# An antibody Fv against a DUF3223 domain

A lysine projects from a helix of the target, a DUF3223 domain-containing protein, and in the starting model it meets two aspartates and a phenylalanine from the antibody.

Target: MAKKVTVKSGTVYTTLGAAQAYFDALREGTAIEGKLSDPDRSDVLDIYHRYCQLDSWAGEVKDTVDVVAVWDNRQRGRGQYAQTKTFAVVSESGERSIFSIGKALAKIAV

Starting Fv: VH: DVQLKQSGSSLVQPSQSLSVTCTVSGFSLSSSSVHWVRQSPGKGLEWLGVIYGLGSTEYNAAFISRLSITKDNSKSQVFFKMNSLQARDTAIYYCAREVKYSENISPIVYWGQGTSVTVSS VL: DIQVTQTPSSLSASLGGKVTITCKTSQDIEYDLAWYQHKPGKGPRLLIHYTSNLEPGIPSRFSGSGSGRDYSFSISNLEPEDIATYYCLQDFAGYTFGGGTKLEIK

Predicted starting complex, target first:
Amino acid sequence: MAKKVTVKSGTVYTTLGAAQAYFDALREGTAIEGKLSDPDRSDVLDIYHRYCQLDSWAGEVKDTVDVVAVWDNRQRGRGQYAQTKTFAVVSESGERSIFSIGKALAKIAV
Amino acid sequence: DVQLKQSGSSLVQPSQSLSVTCTVSGFSLSSSSVHWVRQSPGKGLEWLGVIYGLGSTEYNAAFISRLSITKDNSKSQVFFKMNSLQARDTAIYYCAREVKYSENISPIVYWGQGTSVTVSS
Amino acid sequence: DIQVTQTPSSLSASLGGKVTITCKTSQDIEYDLAWYQHKPGKGPRLLIHYTSNLEPGIPSRFSGSGSGRDYSFSISNLEPEDIATYYCLQDFAGYTFGGGTKLEIK
């Protein structure tokens, strides 16, 4: 009935909502420019790459090594002033790409 | 010049199949997703499914048992097939292209002209 | 599946007036909501993506806002060409149109 999410560390979230609640709390609890530690780092990197493969995202950053929390100003950065915290993946060369963990979890849930 | 051109209108008998071809230009099917949407008198717009650039598909759960979306990248054609049509399936069927504006933001932007499908009684 | 409830189902308003349409979703969709205009005999037209971003060529009298589960779309200074049916679409998880709002102008 409810879609599940399984992550690289082996944790199984029995509902999409449970997975989203965990990773939302993780994101909000991570300081801006703070890095995730394993197993959360490895789980989020895995989620990112699974999402990119399913959604045919051509701009996928390869060889990712870290996840950091950053501000996402795309929504309404000017005039809103309430910036949205998001995760960004970081490559070995320092290339970054923000992504929505909630949307990624929705795409990979089965 | 992005264009999506659909095969013409159909009159379909109940229980028969509908096939619509969407021929695209101005973009590559290998790197773009194409959606199918219908507009019916009673329900307005309904999303039916998508075929992604790499060829995977996603379908509306209400239609998954009778819907197939395939494509031929070299011919720039997307093929929509729906089986077991009934009167409630009378609608205008559209193919439409999503555009990647940025990470996670890929709205459906370009639409075909529509294919009017009438299921006779 | 994400349910989308669009209200109202129809509106009647005066030229030069303002209307507001709302879409409520069954879960947070993180701003992944678009607004479409649909006129008879034509394909849908994207007006706004990602809650509030106007498409090229769309007049600034069209606007969108919202967050979480609650989203709004407004047309100010109504003109005769605004007669249409309007739909929201969420694309956060799957794809779900709202039920539509038929706008008439007196």

That lysine is target K103, with numbering sequential along each chain. Structures and outcomes alike are computed, with each substitution's effect inferred from a predicted interface rather than measured. Each round modifies the best design so far, the reference, and its substitutions carry forward only if they improve on it.

## Around target K103

Round 1 combines heavy-chain S102W with light-chain E30T. The serine hydrogen-bonds to target R74, and the glutamate to target S100, close to the like-charged D24. Relative to the reference, the pair is predicted to bind worse. The tryptophan rests against R74 and the threonine finds no lasting partner, so the lost hydrogen bonds may outweigh any relief of repulsion.

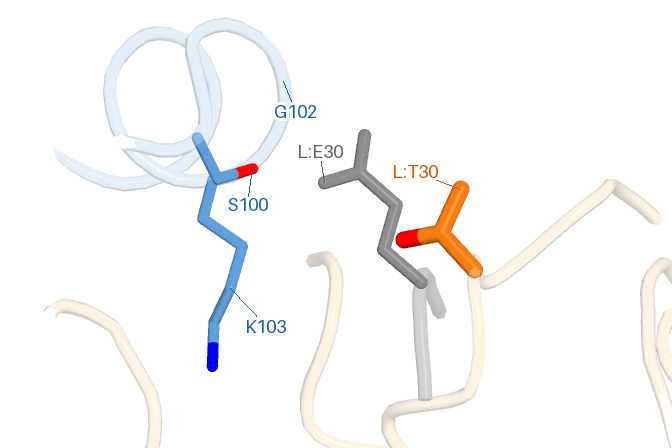
Light-chain E30T, old side chain gray and new orange, with target S100, G102 and K103 in blue. Dashes in these pictures mark polar contacts in a single prediction; the description keeps to bonds found in a majority of the models.

Round 2 makes heavy-chain N104G and light-chain D32S. The asparagine contacts target Y51, F99, S100 and K103, while the aspartate salt-bridges K103. Versus the reference, this variant is the stronger predicted binder, and both substitutions carry forward. Glycine keeps only a backbone hydrogen bond to K103, which the serine merely grazes. These thinner contacts do not explain the gain.

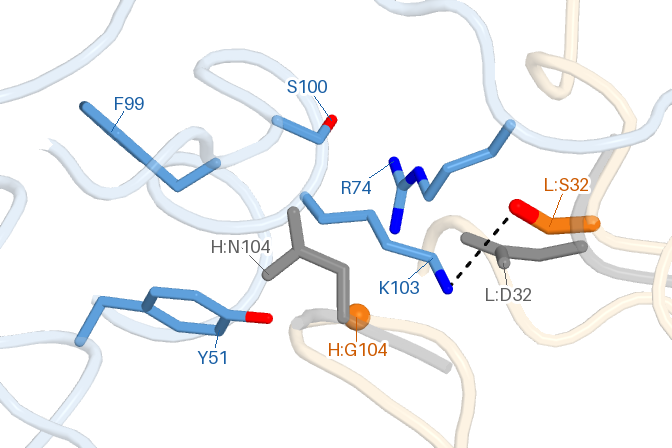
Heavy-chain N104G and light-chain D32S with target Y51, F99, S100 and K103.

Round 3 pairs heavy-chain S56G with light-chain F92W. The serine brushes target L54, and the phenylalanine lies against target G102 and K103. In the model, the pair renders the Fv far less sticky. Tryptophan covers the same residues and glycine loses contact. The larger ring may fit poorly, or glycine may loosen its loop.

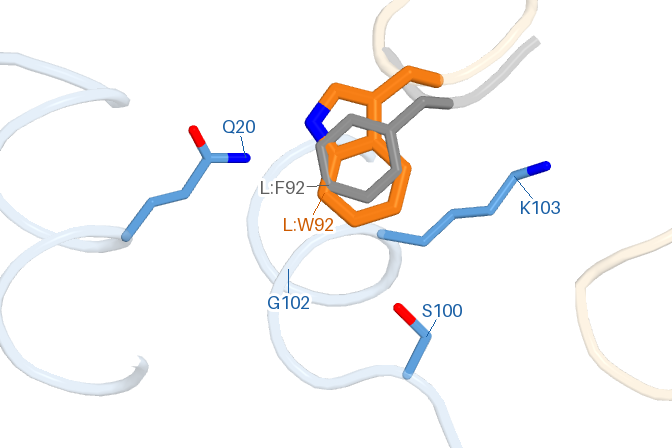
Light-chain F92W with target Q20, G102 and K103.

## The strand bearing target R74 and R76

Round 4 brings light-chain Y31W and N53I, where tyrosine leans on target R76 and asparagine skims target Q75. Predicted binding is about level with the reference. Tryptophan reaches target T84 as well as R76, while isoleucine has no stable contact, suggesting that extra aromatic surface buys little here.

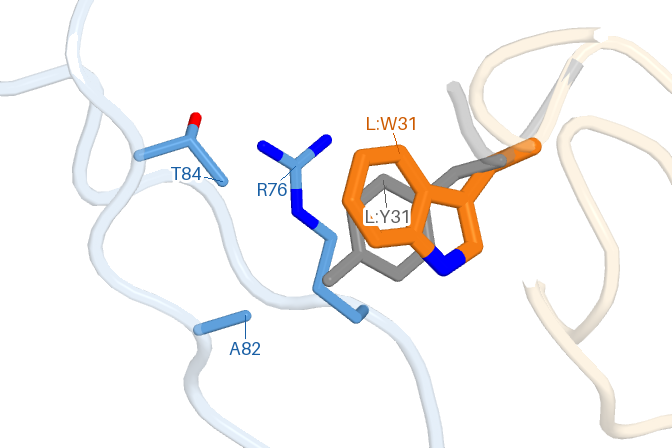
Light-chain Y31W with target R76, A82 and T84.

Round 5 tries heavy-chain G104Y and light-chain Q27Y. The glycine backbone hydrogen-bonds to target K103, and the glutamine to target Q20. This variant is the weaker predicted binder. Heavy-chain Y104 keeps the backbone bond, adds one to target R74 and lies along target I98, F99 and S100, but light-chain Y27 only grazes Q20. Either that lost bond or crowding at 104 could be responsible.

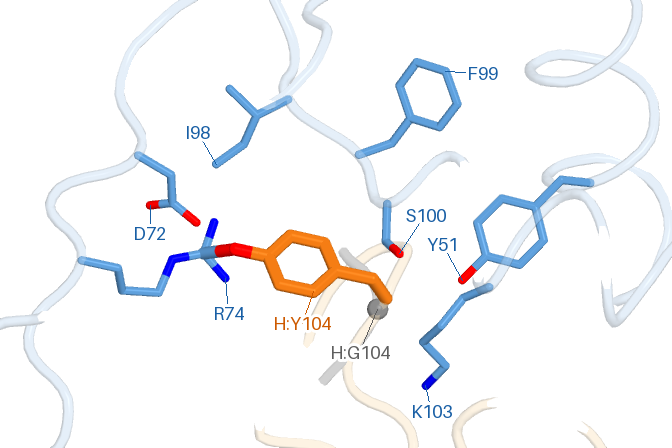
Heavy-chain G104Y with target R74, I98, F99 and S100.

## CDR-L3 and the lysine helix

Round 6 makes light-chain D91Y and F92Y, replacing the salt bridge partner of target K103 and the ring over target G102 and K103. The pair is expected to make the Fv less sticky. Light-chain Y92 keeps the ring's contacts but Y91 has no steady partner, so losing the charge pair is a plausible cause.

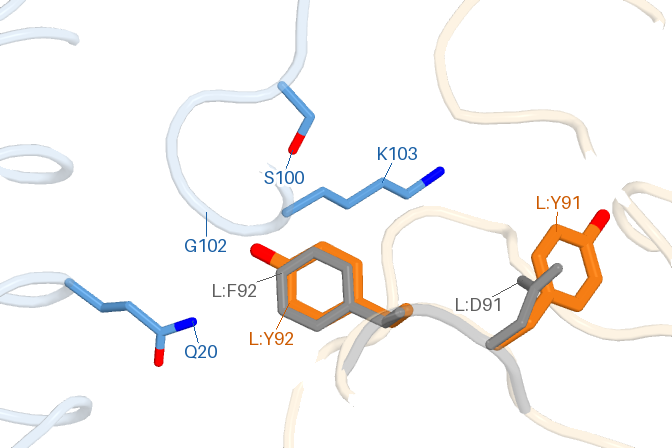
Light-chain D91Y and F92Y with target G102 and K103.

Round 7 combines light-chain F92N and Y95W, changing that same ring and a tyrosine that just reaches target K107. Relative to the reference, predicted binding is far worse. The model cannot place the Fv with confidence, so there are no new contacts to read. Losing the aromatic cover over the helix may contribute.

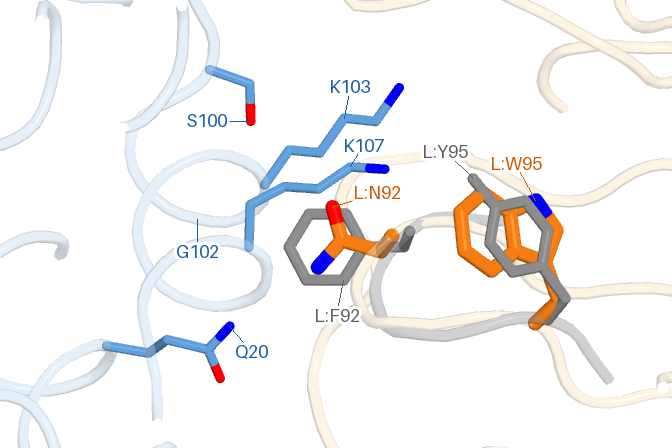
Light-chain F92N and Y95W with target G102, K103 and K107.

## The flanks at target S56 and R76

Round 8 introduces heavy-chain L54V and light-chain S32T. Leucine sits against target S56, and serine lightly touches target K103. The variant is computed to be about as good a binder as the reference. Valine skims target Q53, L54 and S56, and threonine still grazes K103, so both positions appear to tolerate conservative changes.

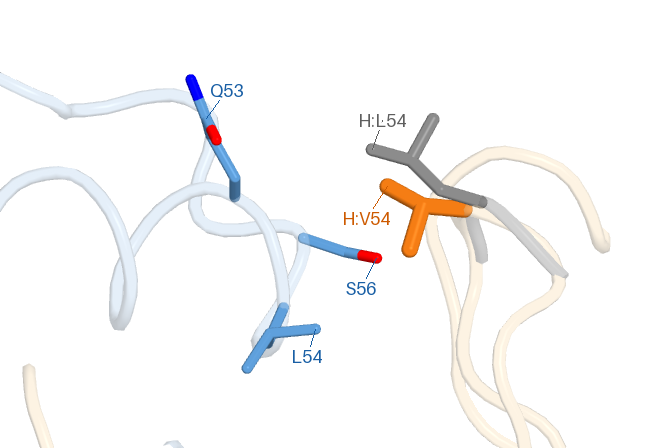
Heavy-chain L54V with target Q53, L54 and S56.

Round 9 makes light-chain S52Y and N53S. The serine hydrogen-bonds to the backbone of target R76 and G77, and the asparagine brushes target Q75. Modelled stickiness hardly changes. Tyrosine lies on G77 and the new serine has no lasting contact; perhaps packing compensates for the hydrogen bonds.

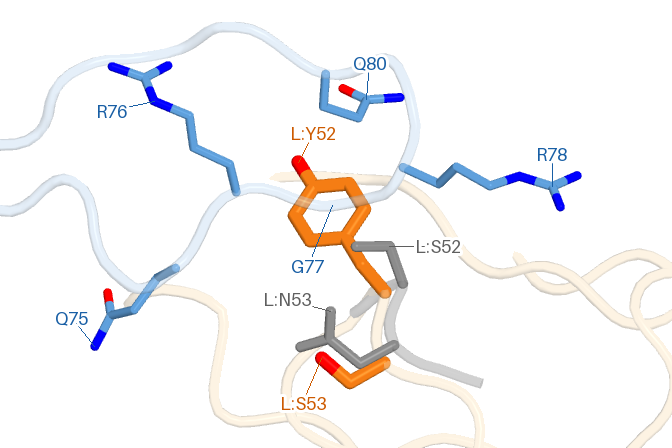
Light-chain S52Y and N53S with target Q75, R76 and G77.

Round 10 pairs light-chain E30H and S52W, replacing hydrogen-bond partners of target S100 and of the R76–G77 backbone. The pair is predicted to bind worse than the reference. Tryptophan spreads over target R76, G77 and Q80, histidine finds no steady partner, and light-chain Y31 comes off R76. Since a ring at 52 is tolerated in round 9, the histidine or tryptophan's extra bulk may be at fault.

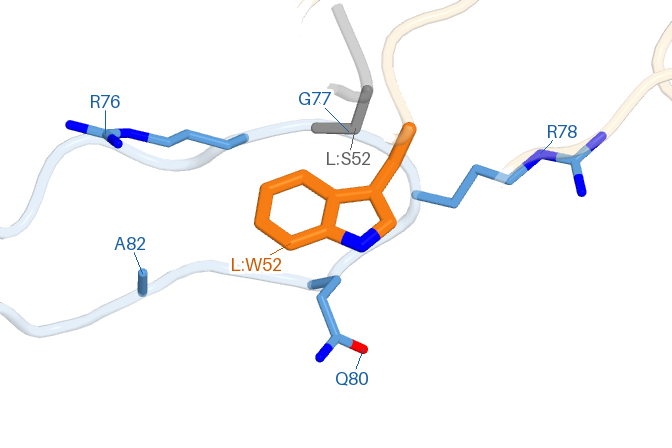
Light-chain S52W with target R76, G77 and Q80.

Round 11 tries heavy-chain G53N and I105P. Glycine just reaches target S56, while isoleucine presses on target R74. Versus the reference, this is the weaker binder in the model. Asparagine only skims target D55 and S56, and proline loses the R74 contact. Proline might also distort CDR-H3 by restricting its backbone.

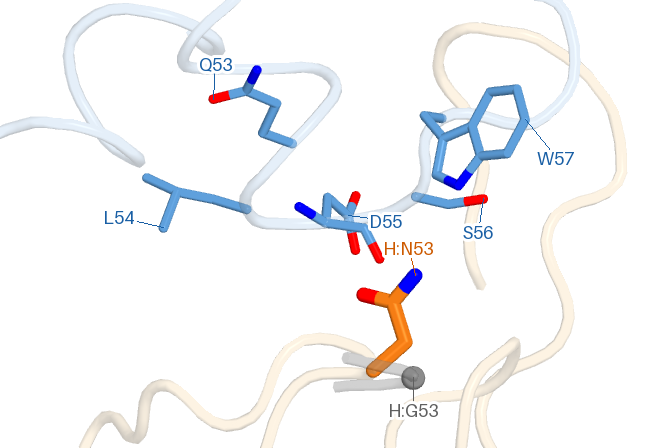
Heavy-chain G53N with target D55, S56 and W57.

Round 12 removes the hydroxyls from two rings resting on target R76, through light-chain Y31F and Y50F. The Fv is predicted to be about as sticky as before. Both rings leave R76, grazing target T84 and Q75 respectively, which suggests those tyrosine contacts are dispensable.

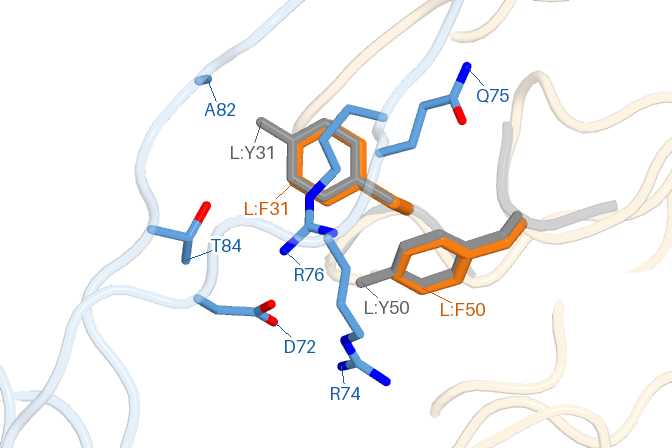
Light-chain Y31F and Y50F with target Q75, R76 and T84.

## CDR-H3 between target W57 and R74

Round 13 makes heavy-chain L54R and S102E. Leucine contacts target S56, and serine brushes target W57 and R74. Relative to the reference, predicted binding is about the same. Arginine hydrogen-bonds to the backbone of target C52 and Q53, and glutamate salt-bridges R74. However, light-chain D91 loses its bridge to target K103, so gains and losses may cancel.

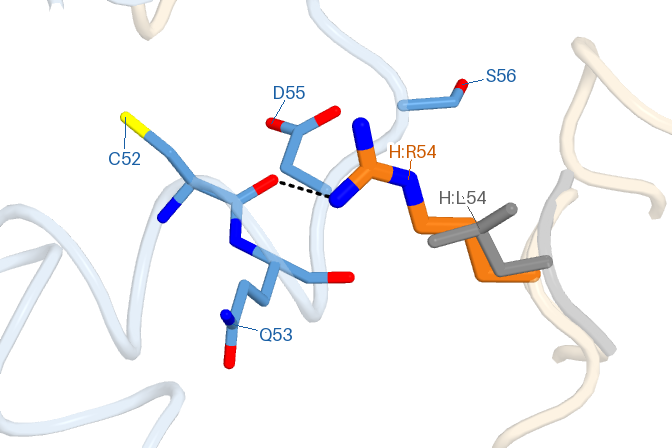
Heavy-chain L54R with target C52, Q53 and S56.

Round 14 combines heavy-chain E103Q and light-chain S52A. The glutamate hydrogen-bonds to target Y51 and lies against target W57 and F99; the serine bonds to the target R76–G77 backbone. The variant is the stronger predicted binder and becomes the reference. Glutamine keeps the W57 and F99 contacts without the Y51 bond, and alanine rests on R76. A neutral amide may be cheaper to bury among aromatics than a carboxylate, though neither substitution is tested alone.

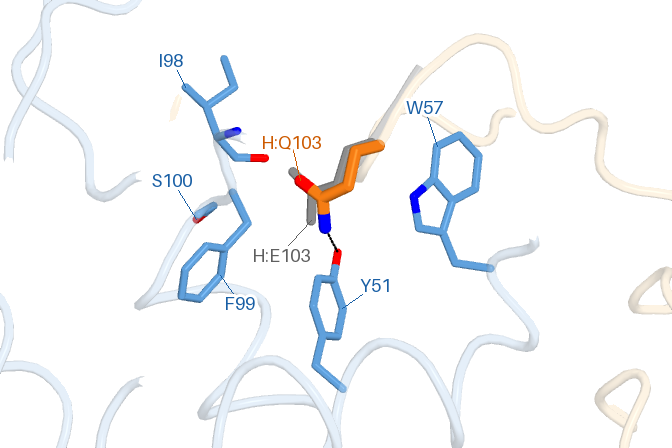
Heavy-chain E103Q with target Y51, W57 and F99.

Round 15 brings heavy-chain G104I and light-chain Y50F. Glycine offers only its backbone bond to target K103, while tyrosine leans on and hydrogen-bonds to target R76. The pair renders the Fv stickier in the model, and both are kept. Isoleucine retains the backbone bond and nestles against target I98, F99 and S100, while phenylalanine moves onto target R74. That patch may suit an aliphatic group better than asparagine or tyrosine, although the phenylalanine could share the credit.

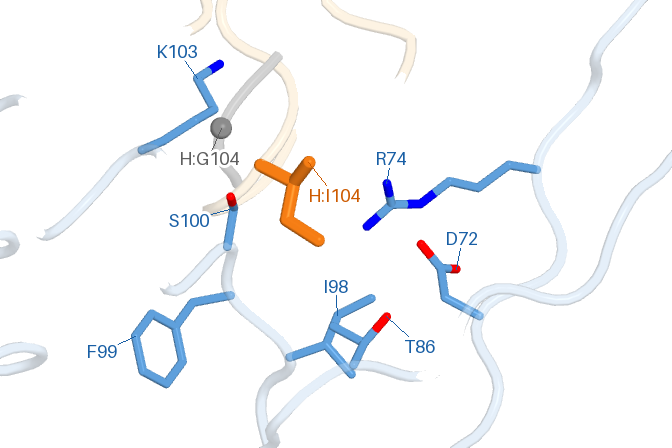
Heavy-chain G104I with target I98, F99, S100 and K103.

## Charged residues across the site

Round 16 pairs heavy-chain S31E with light-chain D91Y. The serine skims target D55 and S56, and the aspartate salt-bridges target K103. Predicted binding is far worse than the reference's. Glutamate barely reaches S56, tyrosine only brushes K103, and heavy-chain E58 loses its bridge to target K107. As in round 6, removing the aspartate is a likely cause, and adding an acid near D55 may compound it.

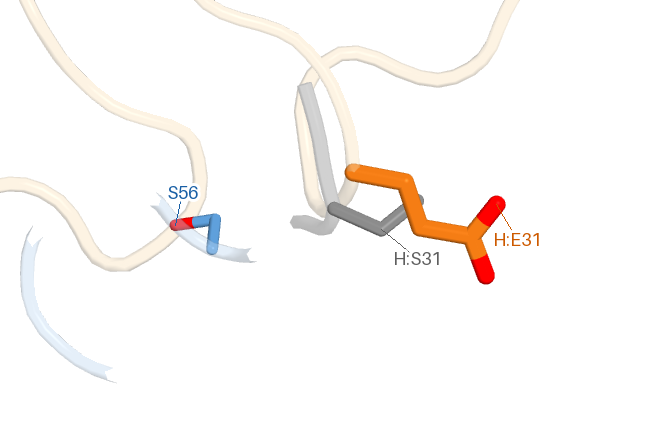
Heavy-chain S31E with target S56.

Round 17 makes heavy-chain E98Q and S102A. The glutamate sits near the like-charged target D55, and the serine grazes target W57. This variant is by far the weaker predicted binder. Glutamine has no steady partner, alanine still grazes W57, and hydrogen bonds from the Fv backbone to target Y51 and R74 disappear. The local contacts do not explain so large a loss; either original residue might support the shape of CDR-H3.

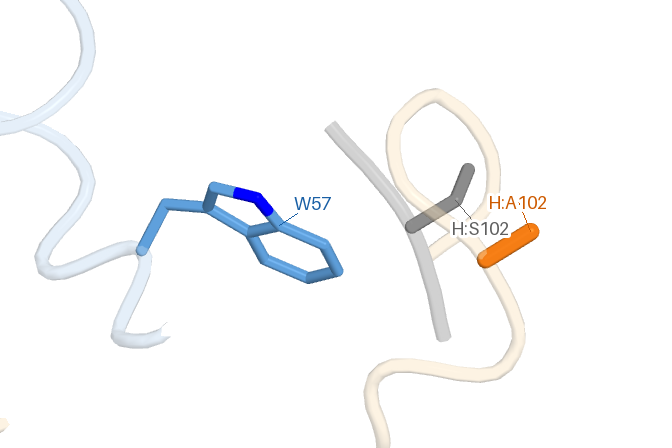
Heavy-chain S102A with target W57.

Round 18 tries light-chain E30Q and Y31D. The glutamate lies near target D24 and bonds through its backbone to target R74, while the tyrosine covers target R74 and R76. Computed stickiness is essentially unchanged. Glutamine keeps the backbone bond and aspartate salt-bridges both arginines, perhaps only repaying the cost of desolvation and the lost ring.

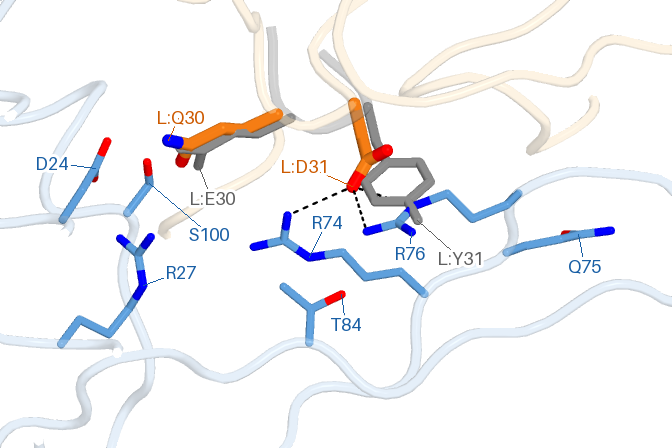
Light-chain E30Q and Y31D with target D24, R74 and R76.

## The whole interface

The best design comes from round 15 and is predicted to bind far better than the start. It carries heavy-chain E103Q and N104I, with light-chain D32S, Y50F and S52A.

Final Fv: VH: DVQLKQSGSSLVQPSQSLSVTCTVSGFSLSSSSVHWVRQSPGKGLEWLGVIYGLGSTEYNAAFISRLSITKDNSKSQVFFKMNSLQARDTAIYYCAREVKYSQIISPIVYWGQGTSVTVSS VL: DIQVTQTPSSLSASLGGKVTITCKTSQDIEYSLAWYQHKPGKGPRLLIHFTANLEPGIPSRFSGSGSGRDYSFSISNLEPEDIATYYCLQDFAGYTFGGGTKLEIK

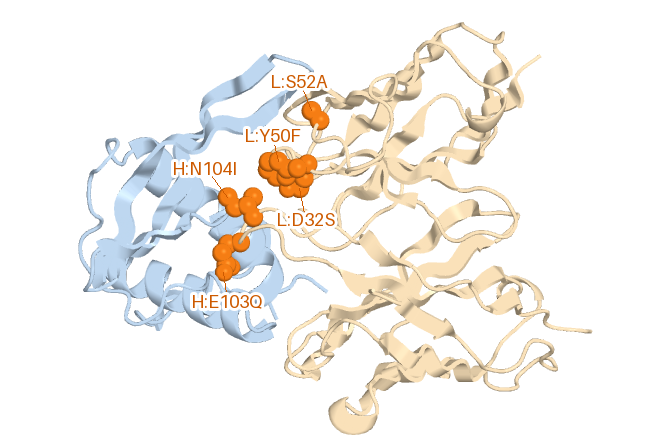
The final complex, target pale blue and binder pale orange, with side chains that differ from the start as orange spheres.

Because substitutions come in pairs, preferences at single positions are inferences. At target K103, the predictions favor an aspartate at light-chain 91 and a phenylalanine at 92. Beside it, target K107 is held by heavy-chain Y52 and E58 and light-chain Y95. In CDR-H3, they favor a neutral amide at heavy-chain 103 against target W57, and a branched hydrophobe at 104 against target I98, F99 and S100. Along target R74 to G77, a phenyl ring at light-chain 50 and a small side chain at 52 do well, while light-chain 31 accepts an aromatic or an acid.

The predictions disfavor replacing light-chain D91 or F92, putting large aromatics at heavy-chain 102 or 104, and placing proline at heavy-chain 105. They also favor keeping heavy-chain E98, and glutamate or glutamine at light-chain 30: removing an apparent charge clash at these positions brings no predicted gain in any pairing tried.